# Reshaping a minibinder against a Gemmata protein

The surface this binder covered was a patch of strands and loops, with exposed phenylalanine, leucine, proline and tyrosine side chains, several charged residues, and backbone groups available for hydrogen bonding. It belonged to a carboxypeptidase-like regulatory domain-containing protein from Gemmata sp. JC673.

Target sequence: MTRRNRSGPAALTLWACALALTGGCAPAAPKTVPLSGVVRVNGKPAARAKVFLTPLAPSDGRPVLPSAETGADGTFRVSTYLPDDGAPPGEYAVTVLWPTYAMSGSEEVEGPDRLKGRYNSVRSPAATVAVTEATRELPPLDLRLP

Starting binder sequence: MDIDRLIKKVERYQAKFADSSDEEVRKLLHHMYRLLQHMKVDPELMEEYLRAIKEELKEVKGSEEARILRDLYYELEQFVERRRRERERQ

Predicted structure:
Amino acid sequence: MTRRNRSGPAALTLWACALALTGGCAPAAPKTVPLSGVVRVNGKPAARAKVFLTPLAPSDGRPVLPSAETGADGTFRVSTYLPDDGAPPGEYAVTVLWPTYAMSGSEEVEGPDRLKGRYNSVRSPAATVAVTEATRELPPLDLRLP
Amino acid sequence: MDIDRLIKKVERYQAKFADSSDEEVRKLLHHMYRLLQHMKVDPELMEEYLRAIKEELKEVKGSEEARILRDLYYELEQFVERRRRERERQ
Repeated sequence: MTRRNRSGPAALTLWACALALTGGCAPAAPKTVPLSGVVRVNGKPAARAKVFLTPLAPSDGRPVLPSAETGADGTFRVSTYLPDDGAPPGEYAVTVLWPTYAMSGSEEVEGPDRLKGRYNSVRSPAATVAVTEATRELPPLDLRLP
Repeated sequence: MDIDRLIKKVERYQAKFADSSDEEVRKLLHHMYRLLQHMKVDPELMEEYLRAIKEELKEVKGSEEARILRDLYYELEQFVERRRRERERQ
């Protein structure tokens, strides 16, 4: 079983990464591109919204589930395998869930979707996007709530 | 048993293993979290993703961690199977 290289220091990366990247026997980590975006609802930032990318076409490889959660300013960074690593190139349906939050005893729980399911299905997504090796930012997700 | 309870359980293990030196443990918990979140949105793609998680479990090195993650996998599998049966009854 091939063990993953655990050296962290940037100074050693030049030496170890060259050998690790040329190691054809070890499976390569799936290639991702860093990917960010923003969610607005009625022109205002949507904090703590959940963003999901669902591949439109079957993959020859491991299926992927890129996702993100927006911060207070409505921005997000996509994670697929590790925090903030982005998403593999491909075409995705983008769906958004924007829950309410309530307390159940001492624990916070998610309540109903503020968007009432309007953007919560791959059959009626908030957007359809293409991610290429050069993509870094998704088009703004400007959503409407009547 | 509902999906929000499973999500909270996964979040607790994410916190417990946040400093784990086994990167596969952290990646698996993140993958399970994302799958559960996707299931709230669209449950139709779940069996392929479950299979991928099952294969990733083989890479976990610690025996306690592997047992915990395997138990989580079974809860997830049971939930996915129940949702599939509910759809078939319609």

The 90-residue minibinder met the target mainly through its second helix, the following loop and its third helix. Each variant was built on the running best, initially this starting design. All structures and binding effects described here came from computation, not experiment.

## Glutamate 23 to glutamine, glutamate 48 to aspartate

There was reason to expect that these replacements left binding about the same. Both loosened a contact: position 23, in helix 2, with the target's Leu82, and position 48, in helix 3, with its Pro63. Neither contact seemed decisive, and the starting design stayed.

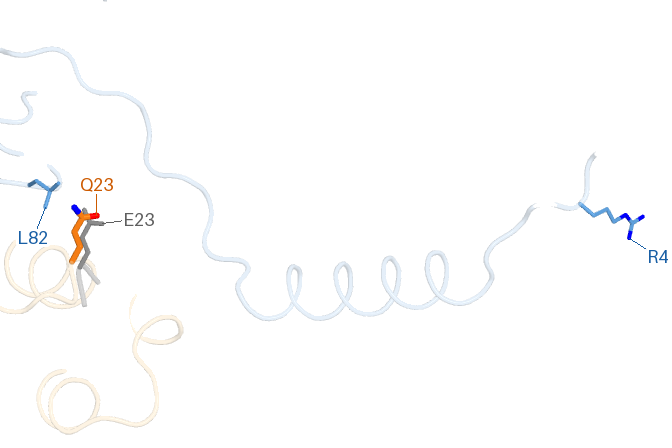
Glutamate 23 to glutamine, with the old side chain gray, the new one orange and the target's Arg4 and Leu82 blue. Throughout, dashed lines are the polar contacts of just the one model drawn; a bond that most other predictions lack is treated as absent in the text.

## Lysine 40 to glutamate, glutamate 48 to phenylalanine

Judged against the running best, this pair diminished predicted binding. The binder's Lys40, ending helix 2, had formed a salt bridge with the target's Glu110, so reversing its charge may have caused repulsion. However, the variant could not be placed reliably, and the phenylalanine may also have contributed.

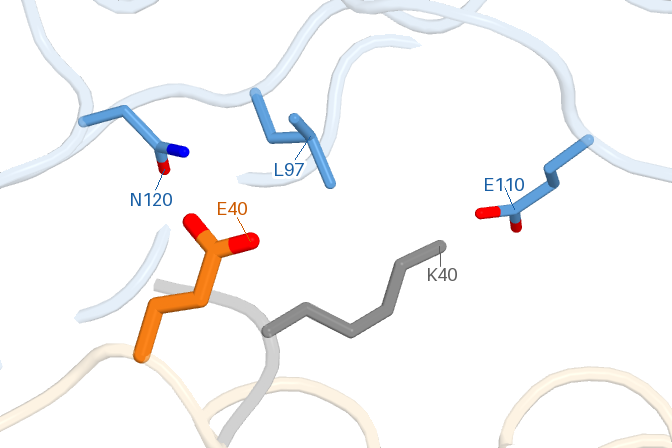
Lysine 40 to glutamate, laid onto the earlier pose, with the target's Leu97, Glu110 and Asn120.

## Glutamate 44 to tryptophan

Per the model, binding moved neither up nor down appreciably after this loop replacement. Tryptophan could not keep glutamate's salt bridge to the target's Arg123, which suggested the bridge was dispensable, although the new pose was uncertain. The replacement was not kept.

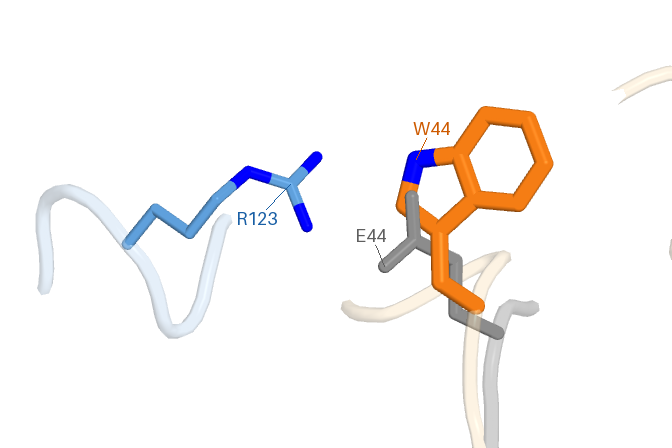
Glutamate 44 to tryptophan, with the target's Arg123.

## Arginine 34 to tryptophan, tyrosine 49 to phenylalanine

Introduced into the running best, these replacements produced essentially no net change in modelled binding. The binder's Arg34, in helix 2, had hydrogen-bonded to the backbone of the target's Leu65 and Thr80. In a shifted pose, tryptophan lay against the target's Phe52 instead, while phenylalanine in helix 3 kept the target's Leu65 but lost its Pro63. Gains and losses may have cancelled, and neither replacement was retained.

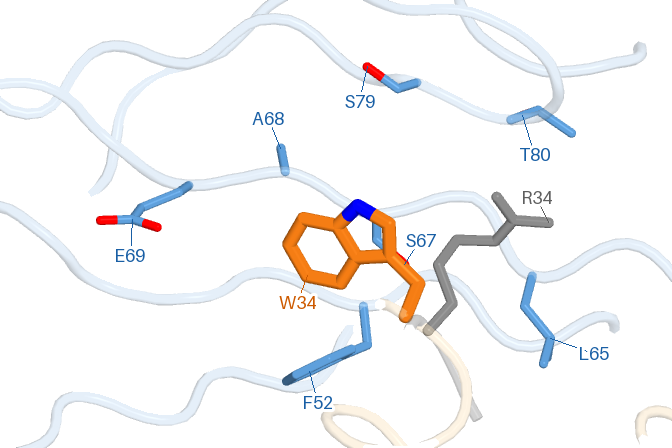
Arginine 34 to tryptophan, with target residues including Phe52, Leu65 and Thr80.

## Lysine 8 to glutamate

This replacement in helix 1 was expected to make binding weaker. Lysine had donated a hydrogen bond to the backbone of the target's Glu108. Glutamate could not do that and may have been repelled by this acidic stretch, though no dependable pose emerged to show it.

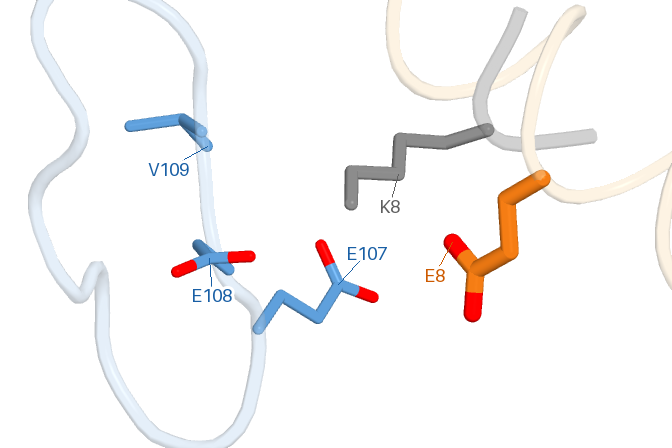
Lysine 8 to glutamate, with the target's Glu107, Glu108 and Val109.

## Glutamate 23 to methionine, lysine 27 to phenylalanine

Compared with the running best, these helix 2 replacements conferred no real change in predicted binding. Methionine only grazed the target's Leu82, while phenylalanine kept lysine's contact with the target's Tyr81 and traded Leu82 for Arg62. The pose shifted, and the added hydrophobic surface apparently just redistributed contacts. The running best stood.

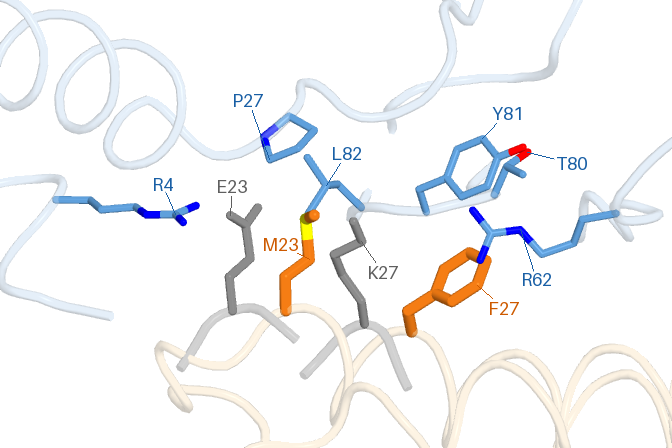
Lysine 27 to phenylalanine and glutamate 23 to methionine, with target residues including Arg62, Tyr81 and Leu82.

## Arginine 34 to asparagine

Per the model, binding moved sharply upward after this replacement. Asparagine preserved the hydrogen bonds to the backbone of the target's Leu65 and Thr80, and added bonds to its Ser79 backbone and to Ser67. The binder's His38 also gained a bond to the target's Leu65 backbone.

A short amide can both donate and accept hydrogen bonds, which probably suited this cluster of polar groups better than a long, flexible arginine. This variant became the running best.

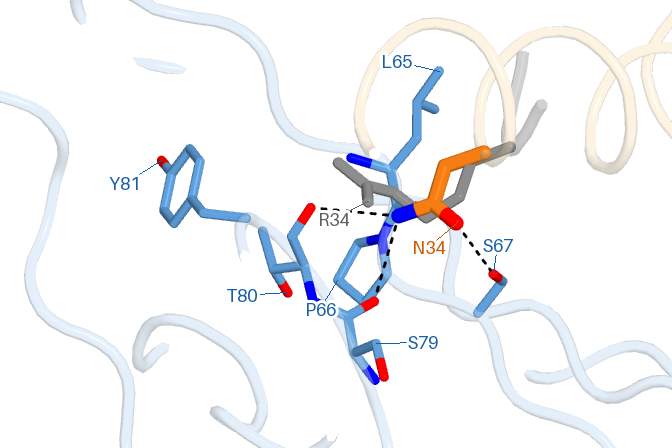
Arginine 34 to asparagine, with target residues including Leu65, Ser67, Ser79 and Thr80.

## Lysine 27 to leucine, lysine 40 to threonine

Introduced together, these replacements produced a large loss in predicted binding. Leucine kept the target's Tyr81 but lost Leu82. Threonine bonded to the backbone of the target's Asn120, giving up lysine's packing against Leu97 and salt bridge with Glu110. The pose shifted too. Losing that bridge was a plausible cause, though neither replacement was tested alone.

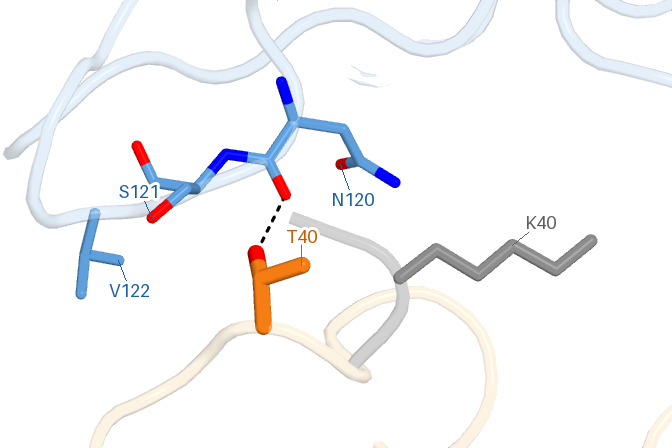
Lysine 40 to threonine, with the old binder laid onto the new pose beside the target's Asn120, Ser121 and Val122.

## Lysine 27 to tryptophan, tyrosine 49 to tryptophan

There was reason to expect much weaker binding from this pair. Position 27 lost the target's Leu82, and position 49 lost its Pro63. The binder moved, and its Asn34 no longer bonded to the target's Ser79 backbone. The bulky rings may have prevented the helices from seating as before.

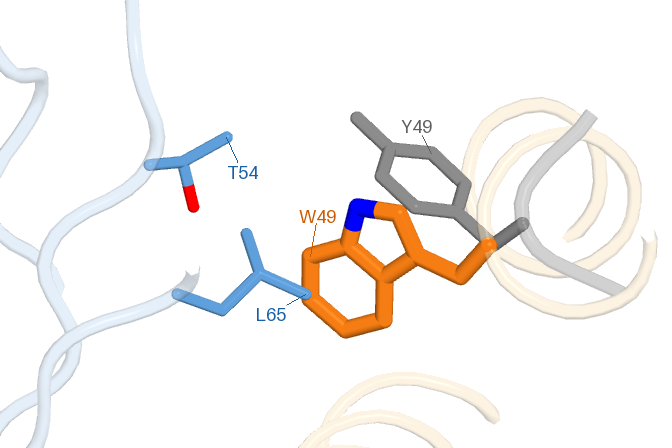
Tyrosine 49 to tryptophan, with the old binder laid onto the new pose beside the target's Thr54 and Leu65.

## Histidine 30 to glutamine, alanine 52 to glutamine

Judged against the running best, these replacements conferred improved predicted binding. In helix 2, Gln30 stayed against the target's Tyr81 and Leu82 but dropped Pro83. In helix 3, Gln52 merely brushed the target's Arg62 and Pro63, whereas alanine had rested on that proline. These contacts did not explain the gain. Both replacements were carried forward.

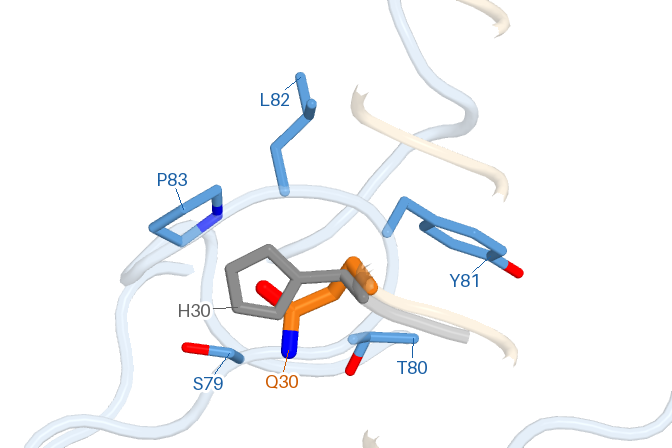
Histidine 30 to glutamine, with target residues including Tyr81, Leu82 and Pro83.

## Aspartate 4 to asparagine, histidine 38 to isoleucine

Modelled binding moved steeply downward after these replacements. In helix 1, Asn4 exchanged a like-charge encounter with the target's Glu110 for packing and a backbone hydrogen bond, seemingly a good trade. In helix 2, however, Ile38 lost histidine's contact with the target's Phe52 and its bonds to the Leu65 and Pro66 backbone. Isoleucine, whose side chain cannot hydrogen-bond, was the likelier cause.

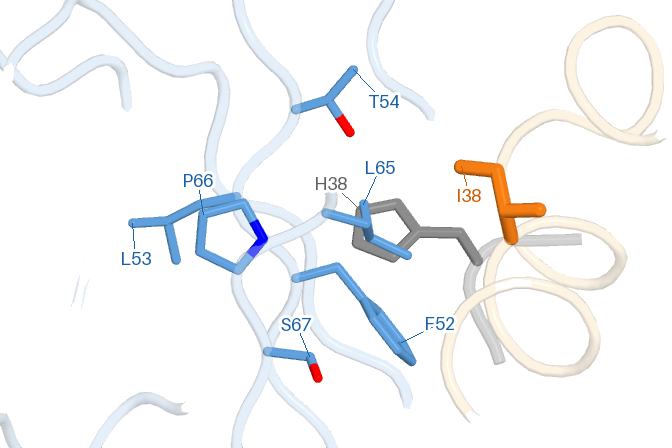
Histidine 38 to isoleucine, with target residues including Phe52, Leu65 and Pro66.

## Asparagine 34 to glycine, leucine 45 to phenylalanine

Placed in the running best, this pair produced a large loss in computed binding. Glycine erased asparagine's hydrogen bonds to the target's Leu65, Ser67, Ser79 and Thr80, and may also have loosened the helix. Loop position 45 made no consistent target contact before or after, which pointed toward the glycine.

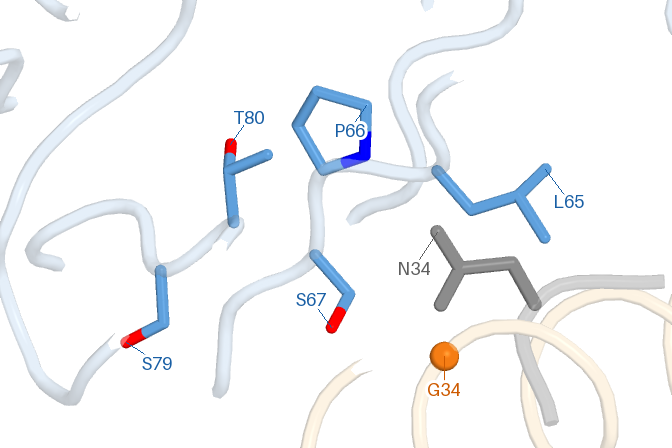
Asparagine 34 to glycine, with target residues including Leu65, Ser67, Ser79 and Thr80.

## Asparagine 34 to aspartate

This replacement was expected to make binding far weaker. Aspartate lay against the target's Leu65 in a shifted pose, with none of asparagine's hydrogen bonds. The two side chains are nearly the same size, so the loss probably reflected chemistry: a charged carboxylate cannot donate hydrogen bonds to backbone carbonyls and is costly to bury.

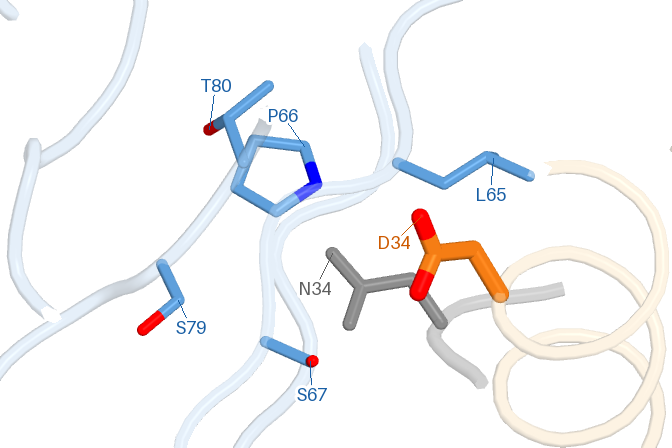
Asparagine 34 to aspartate, with target residues including Leu65, Ser67 and Ser79.

## Lysine 8 to glycine, asparagine 34 to histidine

Relative to the running best, these replacements greatly diminished predicted binding. They removed both the lysine that bonded to the target's Glu108 backbone and the amide that bonded around its Ser67. Either could have mattered, and without a trustworthy pose, histidine's contacts remained unknown.

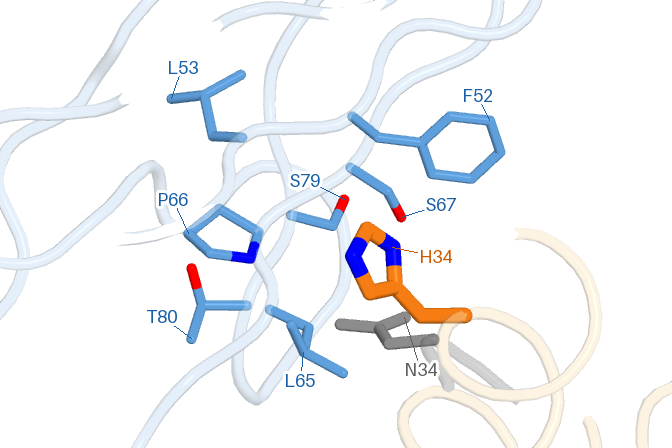
Asparagine 34 to histidine, with target residues including Phe52, Leu65 and Ser67.

## Glutamate 23 to phenylalanine, histidine 38 to tryptophan

Per the model, binding fell far below the running best with this pair. Both rings touched more of the target: phenylalanine added its Pro27, Ala29 and Pro30, and tryptophan its Leu53 and Thr54. Yet histidine's bonds to the target's Leu65 and Pro66 backbone disappeared, as they had with isoleucine. Extra packing apparently could not make up for lost hydrogen bonds.

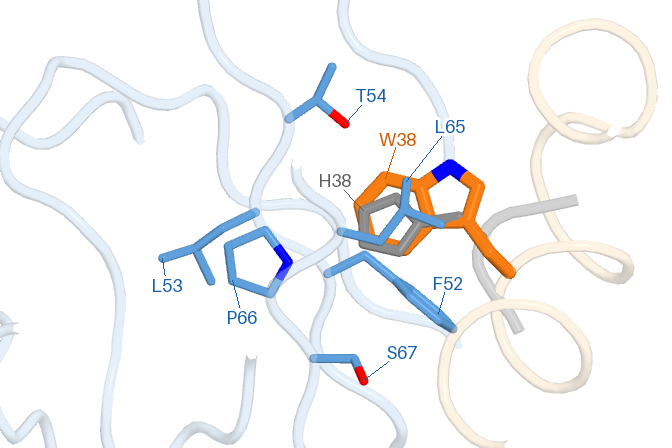
Histidine 38 to tryptophan, with target residues including Phe52, Leu53, Thr54 and Leu65.

## Histidine 31 to methionine, leucine 45 to phenylalanine

Introduced into the running best, these replacements produced a gain in predicted binding. Neither original residue had touched the target consistently. Now Met31, in helix 2, lay against the target's Tyr81, and the binder's Phe45 against the target's Thr54, Pro55 and Pro63. The binder's Glu55 also gained a salt bridge with the target's Arg62.

Nonpolar side chains plausibly suited these tyrosine and proline rings. Phenylalanine had found no such contacts alongside glycine 34, so its packing seemed to depend on the surrounding design. Both replacements were kept, with their separate contributions unresolved.

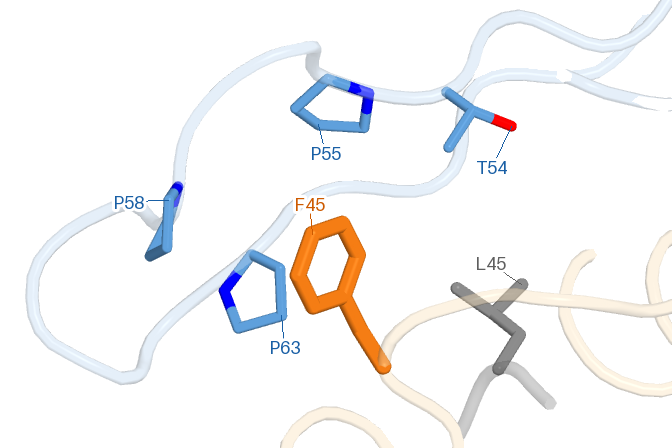
Leucine 45 to phenylalanine, with the old binder laid onto the new pose beside the target's Thr54, Pro55, Pro58 and Pro63.

## Asparagine 34 to aspartate, phenylalanine 45 to tyrosine

There was reason to expect weaker binding from this variant. Tyrosine kept phenylalanine's packing and added a hydrogen bond to the target's Pro55 backbone. Aspartate bonded to the target's Ser67 but lost the backbone bonds to Leu65 and Ser79. Given its earlier effect alone, aspartate probably drove the decline.

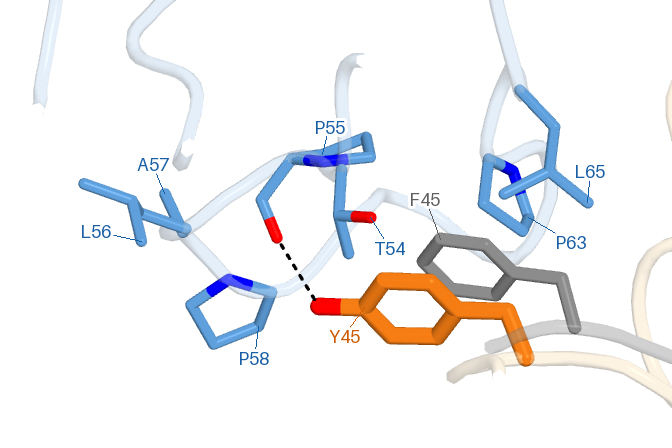
Phenylalanine 45 to tyrosine, with target residues including Thr54, Pro55 and Pro63.

## The final design and what the target favored

The overall best combined histidine 30 to glutamine, histidine 31 to methionine, arginine 34 to asparagine, leucine 45 to phenylalanine and alanine 52 to glutamine. It was predicted to bind far better than the starting design, with a confidently modelled interface.

Final binder sequence: MDIDRLIKKVERYQAKFADSSDEEVRKLLQMMYNLLQHMKVDPEFMEEYLRQIKEELKEVKGSEEARILRDLYYELEQFVERRRRERERQ

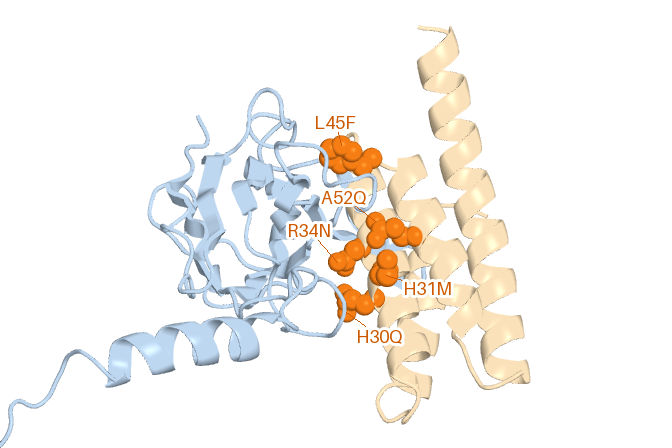
The final complex, with the target pale blue, the binder pale orange and side chains that differ from the start as orange spheres.

Above all, the predictions favored hydrogen bonds from helix 2 to the target's exposed backbone. The binder's Asn34 had the clearest support, reaching the target's Leu65 and Ser79. Its His38, bonded to the target's Leu65 and Pro66, also appeared important, though it was only replaced in pairs.

Around that polar center, the predictions favored nonpolar packing from the binder's Met31 and Phe45, glutamines at 30 and 52, and lysines at 8 and 40 facing the target's acidic stretch. They argued against aspartate at 34 and glutamate at 8. With less certainty, they also disfavored glycine or histidine at 34, losing the positive charge at 40, paired tryptophans at 27 and 49, and trading the hydrogen bonds at 38 for hydrophobic bulk.